Biochemist: The target is a DUF2316 family protein from Lactobacillaceae, and its site spans helices and loops. The binder is a nanobody, numbered sequentially along its chain.

Target: MSLNFLERKRTSKELKSNFELLGKSSKEVAVALGTNEDKINDILNLKNAKMEDPWILKNYMDTEIRKNGKEPIKYSKLVGNHENYYFLDIDYINGKKIE

Starting nanobody: QVQLVESGGGSVQPGGSLRLSCVVSGYILGGLIIGWFRQVPGKGLEWVSGIAGSTGKTYYADSVKGRFTISQDNAKNTVYLQMNSLKPEDTAMYYCAAEYGFFPGGGEYEYWGKGTQVTVSS

Here is the predicted structure of the unmutated complex.
């Protein structure tokens, strides 16, 4: 089992933990992000997703959790400013919609 | 699991051209960073070229700039390496490799093809 596999499994757990903390249904999140529930569930599992999709979901959840006066559960790998990663489409992430 | 299958290797004379293909299964290119590497027997792996599958942005080692072109076809989930003006020093086993693009991996590609041989000799 590779180190990267473990990091992805941990990141999926972190995304799911924040999704639960968020307190919204997958339908509500899907509507907010312009996508469908199956896509939200795939991203939570890092399954067949564009590399930007977990960042978009993370940023949305972080914002909404803080609006409710809570603090997001910390991420181990989805950290820092996504603008510093050369491989990410920054304009797509800043569009705040999942295609 | 992500799987990678290279093809298109062969023998050519100096100045010739070859096009390598890397067919990817198990994940969309938009989630992956794909690299081409090469290895001469008894030597270490040399990074040749890369493409970020989401943006299509391309990168090249100085030794191949202007001669090699990496590209992708999302409909076929395939990455190509067009190799022009080939030289004897380009002779190597060529591998495609993939890593997920979700967060920085430090350049450690997790999935590797079995390679395709390129031989440039007169």
């Amino acid at each position: 089992m590779s180190l990267n596999f473990l990091e992805r499994k941990r990141t999926s757990k972190e995304l799911k933990s924040n999704f639960e903390l968020l307190g919204k249904s997958s339908k509500e999140v899907a509507v907010a992000l312009g996508t469908n529930e199956d896509k939200i569930n795939d991203i939570l599992n890092l399954k067949n997703a564009k590399m930007e999709d977990p960042w978009i979901l993370k940023n949305y959840m972080d914002t909404e959790i803080r609006k409710n006066g809570k603090e997001p559960i910390k991420y181990s790998k989805l950290v820092g400013n996504h603008e510093n990663y050369y491989f990410l489409d920054i304009d797509y992430i800043n569009g705040k919609k999942i295609e | 699991q992500v799987q990678l299958v290279e093809s298109g290797g062969g023998s050519v004379q100096p100045g010739g051209s070859l096009r390598l293909s890397c067919v990817v299964s198990g994940y969309i290119l938009g989630g992956l960073i794909i690299g081409w590497f090469r290895q001469v027997p008894g030597k270490g792996l040399e990074w040749v070229s890369g493409i970020a599958g989401s943006t299509g942005k391309t990168y090249y080692a100085d030794s191949v700039k202007g001669r090699f072109t990496i590209s992708q076809d999302n409909a076929k989930n395939t990455v190509y390496l067009q190799m022009n003006s080939l030289k004897p020093e380009d002779t190597a086993m060529y591998y495609c490799a993939a890593e997920y693009g979700f967060f920085p991996g430090g350049g450690e590609y997790e999935y590797w093809g079995k390679g395709t041989q390129v031989t440039v000799s007169s």

Structural biologist: The complexes are computer models, and every outcome is predicted from them, not measured. Each round mutates the parent sequence, the best nanobody so far.

Biochemist: What does glycine in place of Thr55 do in CDR2?

Structural biologist: It comes out ahead in the prediction and is kept. Threonine rests against target Asp89, which glycine hardly reaches, while binder Lys57 gains a hydrogen bond to the target's Tyr86 backbone. Glycine may let the loop settle differently.

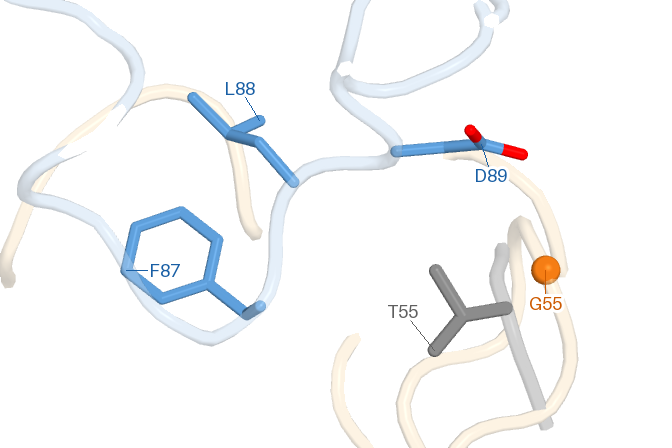
Glycine in place of Thr55 near target Asp89, with the old side chain gray, the new residue orange and target residues blue. Dashes in these pictures mark polar contacts in a single prediction; the discussion ignores those that don't recur across predictions.

Biochemist: And phenylalanine in place of Tyr100, in CDR3?

Structural biologist: That comes out ahead too, and joins the parent sequence. Both rings lie against target Arg8, so the hydroxyl seems dispensable, though the contacts don't explain the gain.

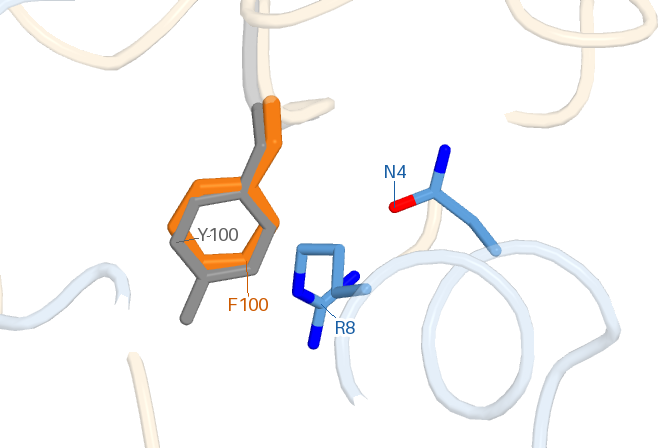
Phenylalanine in place of Tyr100, beside target Asn4 and Arg8.

Biochemist: Lysine in place of Ser54, with leucine in place of Phe102?

Structural biologist: The pair comes out far behind. In CDR2, lysine loses serine's hydrogen bond to target Glu52. In CDR3, Phe102 touches target Arg8, Leu46, Ala49, Met51 and Pro54, whereas leucine reaches only Pro54 and Leu78. It may underfill this largely hydrophobic patch, but either mutation could be responsible.

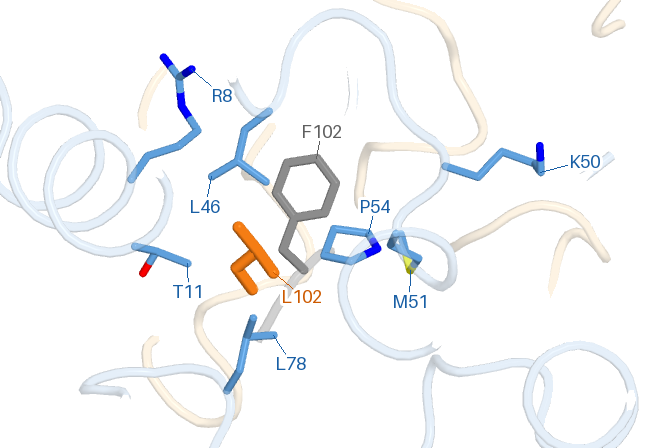
Leucine in place of Phe102, among target Leu46, Met51, Pro54 and Leu78.

Biochemist: What about phenylalanine in place of Ile28 and tyrosine in place of Phe102?

Structural biologist: They fall far behind in the prediction. In CDR1, position 28 loses its backbone hydrogen bond to target Asn48. Tyr102 bonds to the target's Ala49 backbone, but its own backbone bond to target Trp55 disappears. The effects can't be separated.

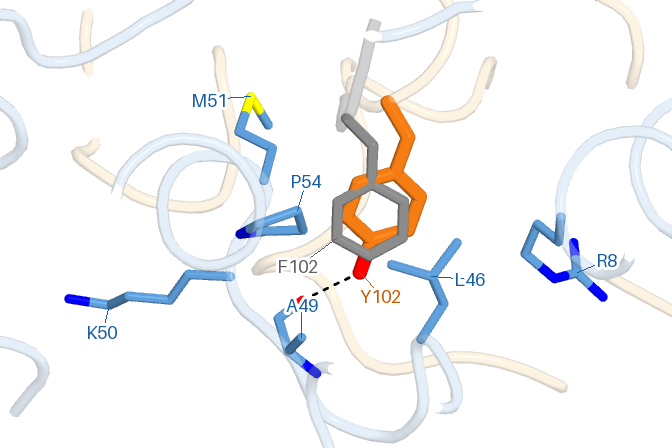
Tyrosine in place of Phe102, with target Leu46, Ala49 and Met51.

Biochemist: Leucine in place of Phe100?

Structural biologist: It comes out far behind. Leucine still meets target Arg8, but binder Phe102 and Glu110 lose their contacts with that arginine. A flat aromatic ring probably helps position it for both.

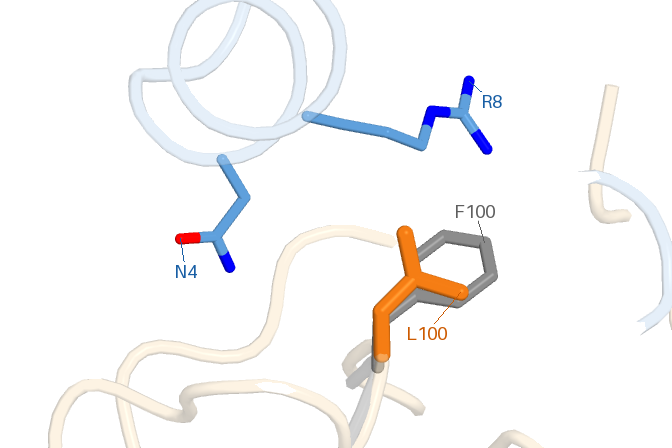
Leucine in place of Phe100, near target Asn4 and Arg8.

Biochemist: How does isoleucine in place of Ser54 fare?

Structural biologist: The prediction puts it far behind. Serine touches target Met51 and hydrogen-bonds to Glu52. Isoleucine's side chain cannot make that bond, but the variant has no reliable placement, so its contacts are unknown.

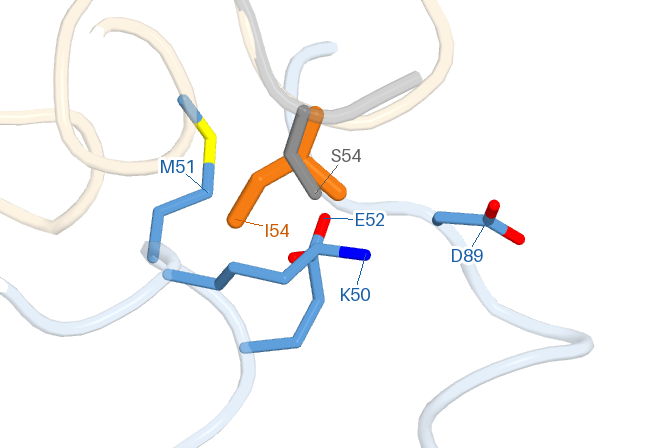
Isoleucine in place of Ser54, overlaid on the parent's pose near target Met51 and Glu52.

Biochemist: And glutamine in place of Glu110, in CDR3?

Structural biologist: This also comes out far behind. Glutamate hydrogen-bonds to target Ser2 and forms a salt bridge with Arg8, while neutral glutamine merely rests against target Ser2 and Asn4. The charge seems useful here.

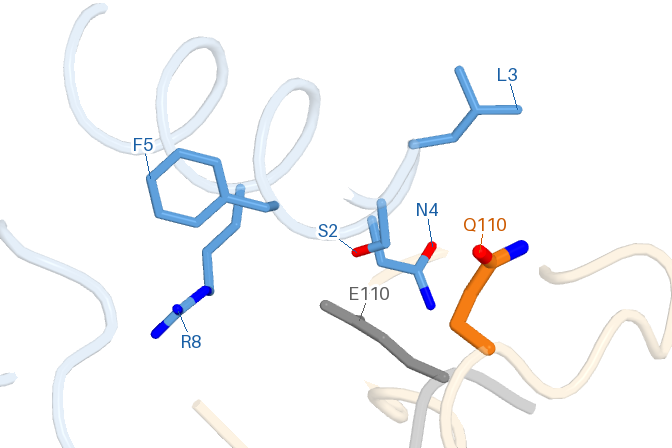
Glutamine in place of Glu110, with target Ser2, Asn4 and Arg8.

Biochemist: Leucine in place of Gly30, plus glutamate in place of Tyr59?

Structural biologist: Together they come out behind. In CDR1, Leu30 keeps the backbone hydrogen bond with target Met51 and adds contact with Lys50. In CDR2, Glu59 still touches target Tyr86, though without an aromatic ring. Binder Pro104 leaves target Phe87.

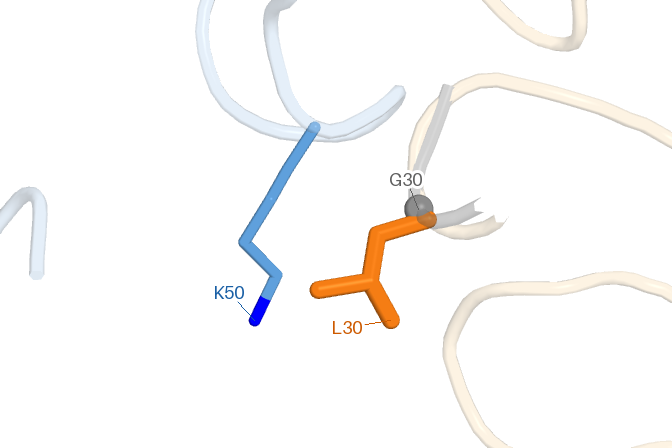
Leucine in place of Gly30, beside target Lys50.

Biochemist: What about leucine in place of Gly30 alone?

Structural biologist: It lands far behind the parent sequence. The model is too uncertain to show whether the bond with target Met51 survives. The loop may need glycine's flexibility, though why the pair suffers less is unexplained.

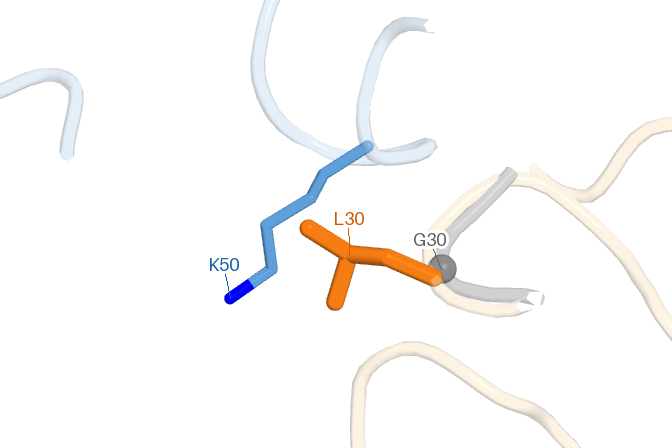
Leucine in place of Gly30, superimposed on the parent's pose by target Lys50.

Biochemist: Arginine in place of Ser54?

Structural biologist: That comes out behind in the prediction. Arginine trades serine's contacts for salt bridges with target Glu52 and Asp89 and packing against Lys50 and Tyr92. These may not repay the cost of confining a long, charged side chain.

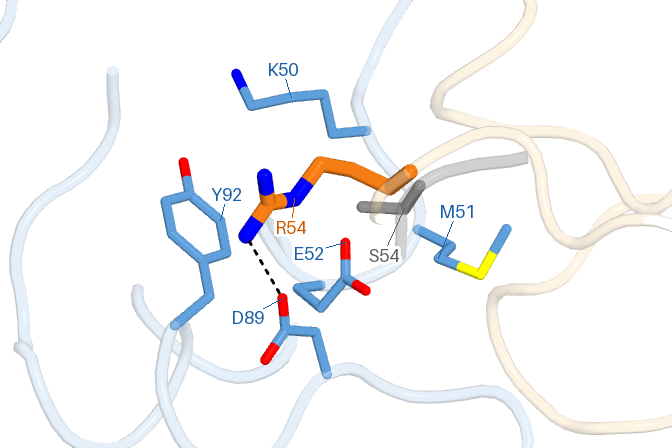
Arginine in place of Ser54, among target Glu52, Asp89 and Tyr92.

Biochemist: Then glutamate in place of Ser54, with glutamine in place of Glu110?

Structural biologist: The combination comes out far behind. No trustworthy arrangement emerges. Glu54 might repel target Glu52, but the glutamine already causes a large setback alone.

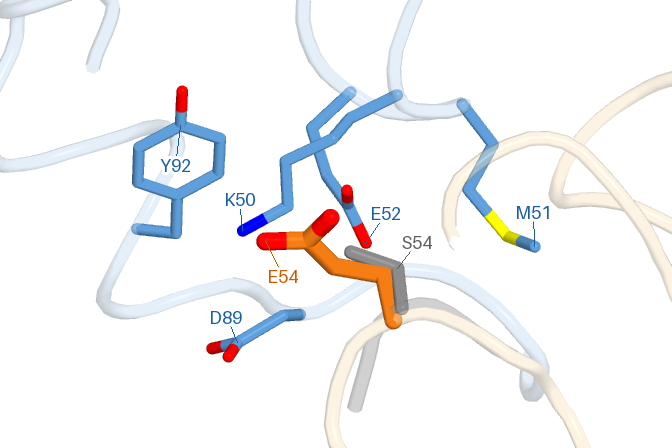
Glutamate in place of Ser54, laid onto the parent's pose near target Glu52 and Asp89.

Biochemist: Threonine in place of Ile28 and alanine in place of Gly101?

Structural biologist: This round ends far behind. Threonine keeps the backbone bond to target Asn48 but loses contact with Lys50. In CDR3, alanine presses on target Met51 and Phe87, which glycine only grazes. Either lost packing or crowding could explain it.

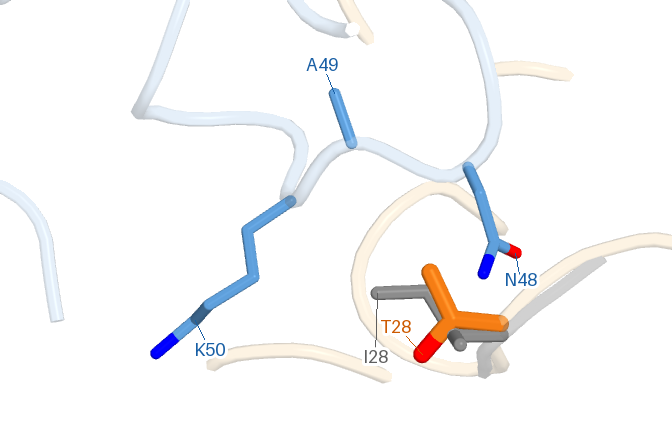
Threonine in place of Ile28, alongside target Asn48, Ala49 and Lys50.

Biochemist: How about glycine in place of Ala52 and tryptophan in place of Phe103?

Structural biologist: They come out ahead in the prediction, and both carry forward. In CDR3, tryptophan retains contact with target Glu7, Arg8 and Lys77, adds Thr11, Leu46 and Leu78, and bonds through its backbone to Tyr85. In CDR2, glycine largely withdraws from target Phe87. The larger ring plausibly fills the site better, but neither mutation is tested alone.

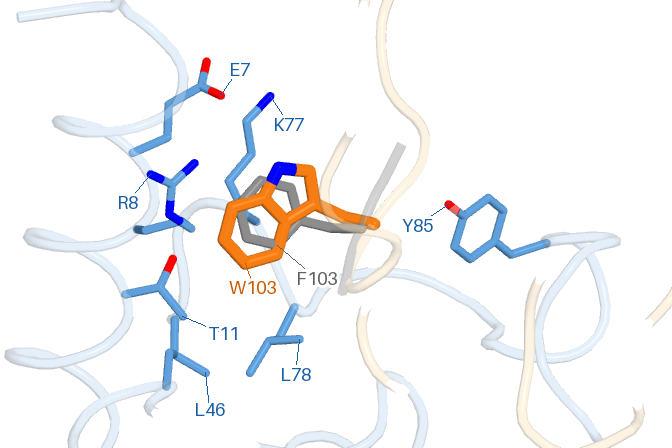
Tryptophan in place of Phe103, among target Arg8, Thr11, Leu46 and Leu78.

Biochemist: Valine in place of Tyr27, with alanine in place of Gly101?

Structural biologist: That pair comes out behind. In CDR1, Tyr27 hydrogen-bonds to the backbone of target Leu46, Asn48 and Ala49, while valine scarcely reaches Asn48. Alanine again meets target Met51, so the lost bonds may not be the whole cause.

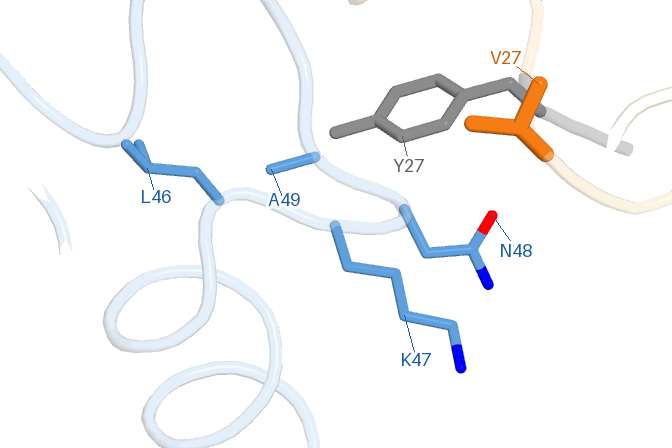
Valine in place of Tyr27, facing target Leu46 through Ala49.

Biochemist: Serine in place of Pro104, in CDR3?

Structural biologist: It comes out ahead and enters the parent sequence. Serine gives up most of proline's contact with target Tyr85, and binder Gly101 and Trp103 lose their backbone bonds to it. However, binder Gly55 and Tyr59 gain hydrogen bonds to target Asp89 and Tyr86, respectively. Removing proline's constraint may help CDR2 seat.

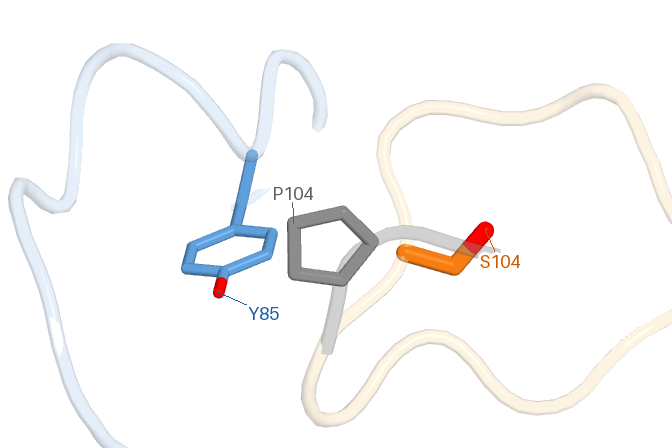
Serine in place of Pro104, beside target Tyr85.

Biochemist: And serine in place of Gly105?

Structural biologist: It comes out about level, so glycine stays. Where glycine only brushes the target, serine hydrogen-bonds to its backbone at Asn84 and Tyr86. Binder Glu110 loses its salt bridge with target Arg8, perhaps cancelling the benefit.

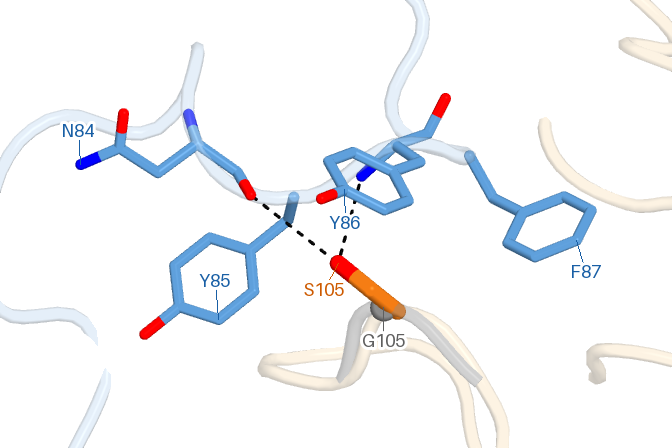
Serine in place of Gly105, near target Asn84 and Tyr86.

Biochemist: Serine in place of Tyr27, plus tyrosine in place of Gly55?

Structural biologist: In the prediction, they come out behind. Serine's hydroxyl apparently sits too close to its own backbone to preserve Tyr27's bonds. Tyr55 leans on target Asp89 but loses glycine's backbone bond to it. Either loss could matter.

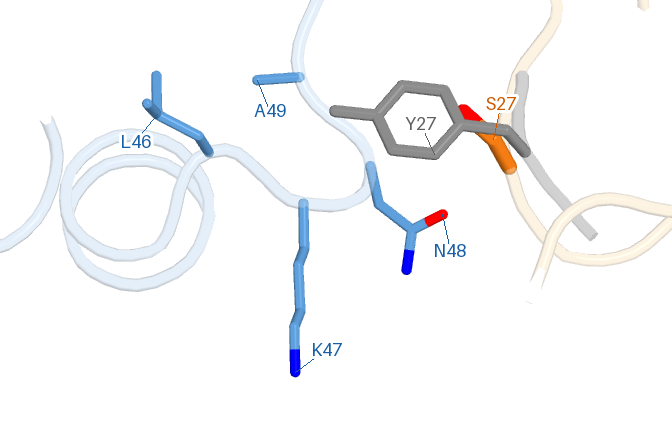
Serine in place of Tyr27, opposite target Leu46 through Ala49.

Biochemist: What does proline in place of Tyr27 do?

Structural biologist: It comes out far behind. Proline loses tyrosine's hydrogen bonds and only skims target Asn48, while binder Ile28 slips off target Lys50, suggesting that the loop shifts.

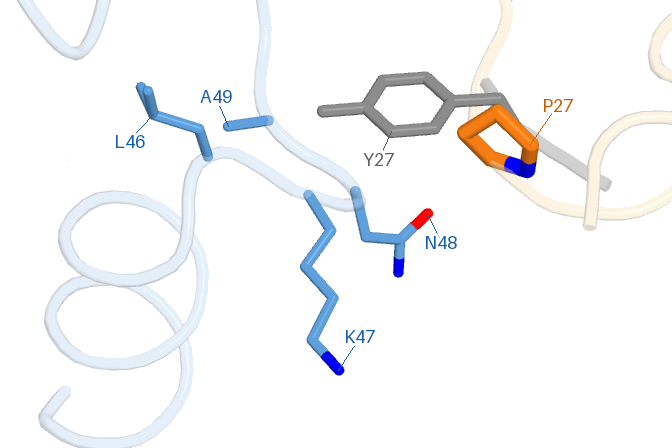
Proline in place of Tyr27, with target Leu46 through Ala49.

Biochemist: Which design is best overall?

Structural biologist: The one carrying Gly52, Gly55, Phe100, Trp103 and Ser104. It comes out far ahead of the start in the prediction, with a confidently modelled interface.

Its sequence: QVQLVESGGGSVQPGGSLRLSCVVSGYILGGLIIGWFRQVPGKGLEWVSGIGGSGGKTYYADSVKGRFTISQDNAKNTVYLQMNSLKPEDTAMYYCAAEFGFWSGGGEYEYWGKGTQVTVSS

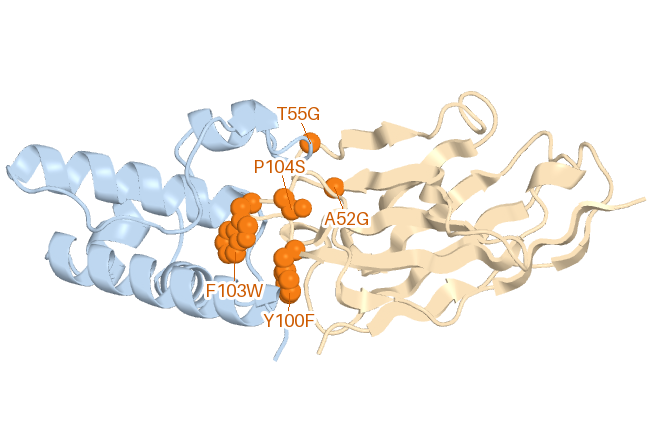
The whole final complex, with the target pale blue, the binder pale orange and side chains that differ from the start as orange spheres.

Biochemist: So what does this target want from a binder?

Structural biologist: The predictions favor an aromatic CDR3: Phe100 against target Arg8, Phe102 on the target's Leu46, Met51 and Pro54, and Trp103 reaching target Thr11 and Leu78. They also prefer the binder's acidic Glu110 over glutamine, and serine over proline at 104.

In CDR1, they favor Tyr27 for its reach to the target backbone, with Ile28 and Gly30 bonding through their own backbones. In CDR2, they favor small residues, especially polar Ser54 by target Glu52 and Gly55 by target Asp89.

They argue against leucine at binder positions 30 and 100, proline at 27 and bulk at 54. Replacements at 28, 59, 101 and 102 also fall behind, though only ever alongside another mutation. Extra contacts alone do not ensure better predicted binding.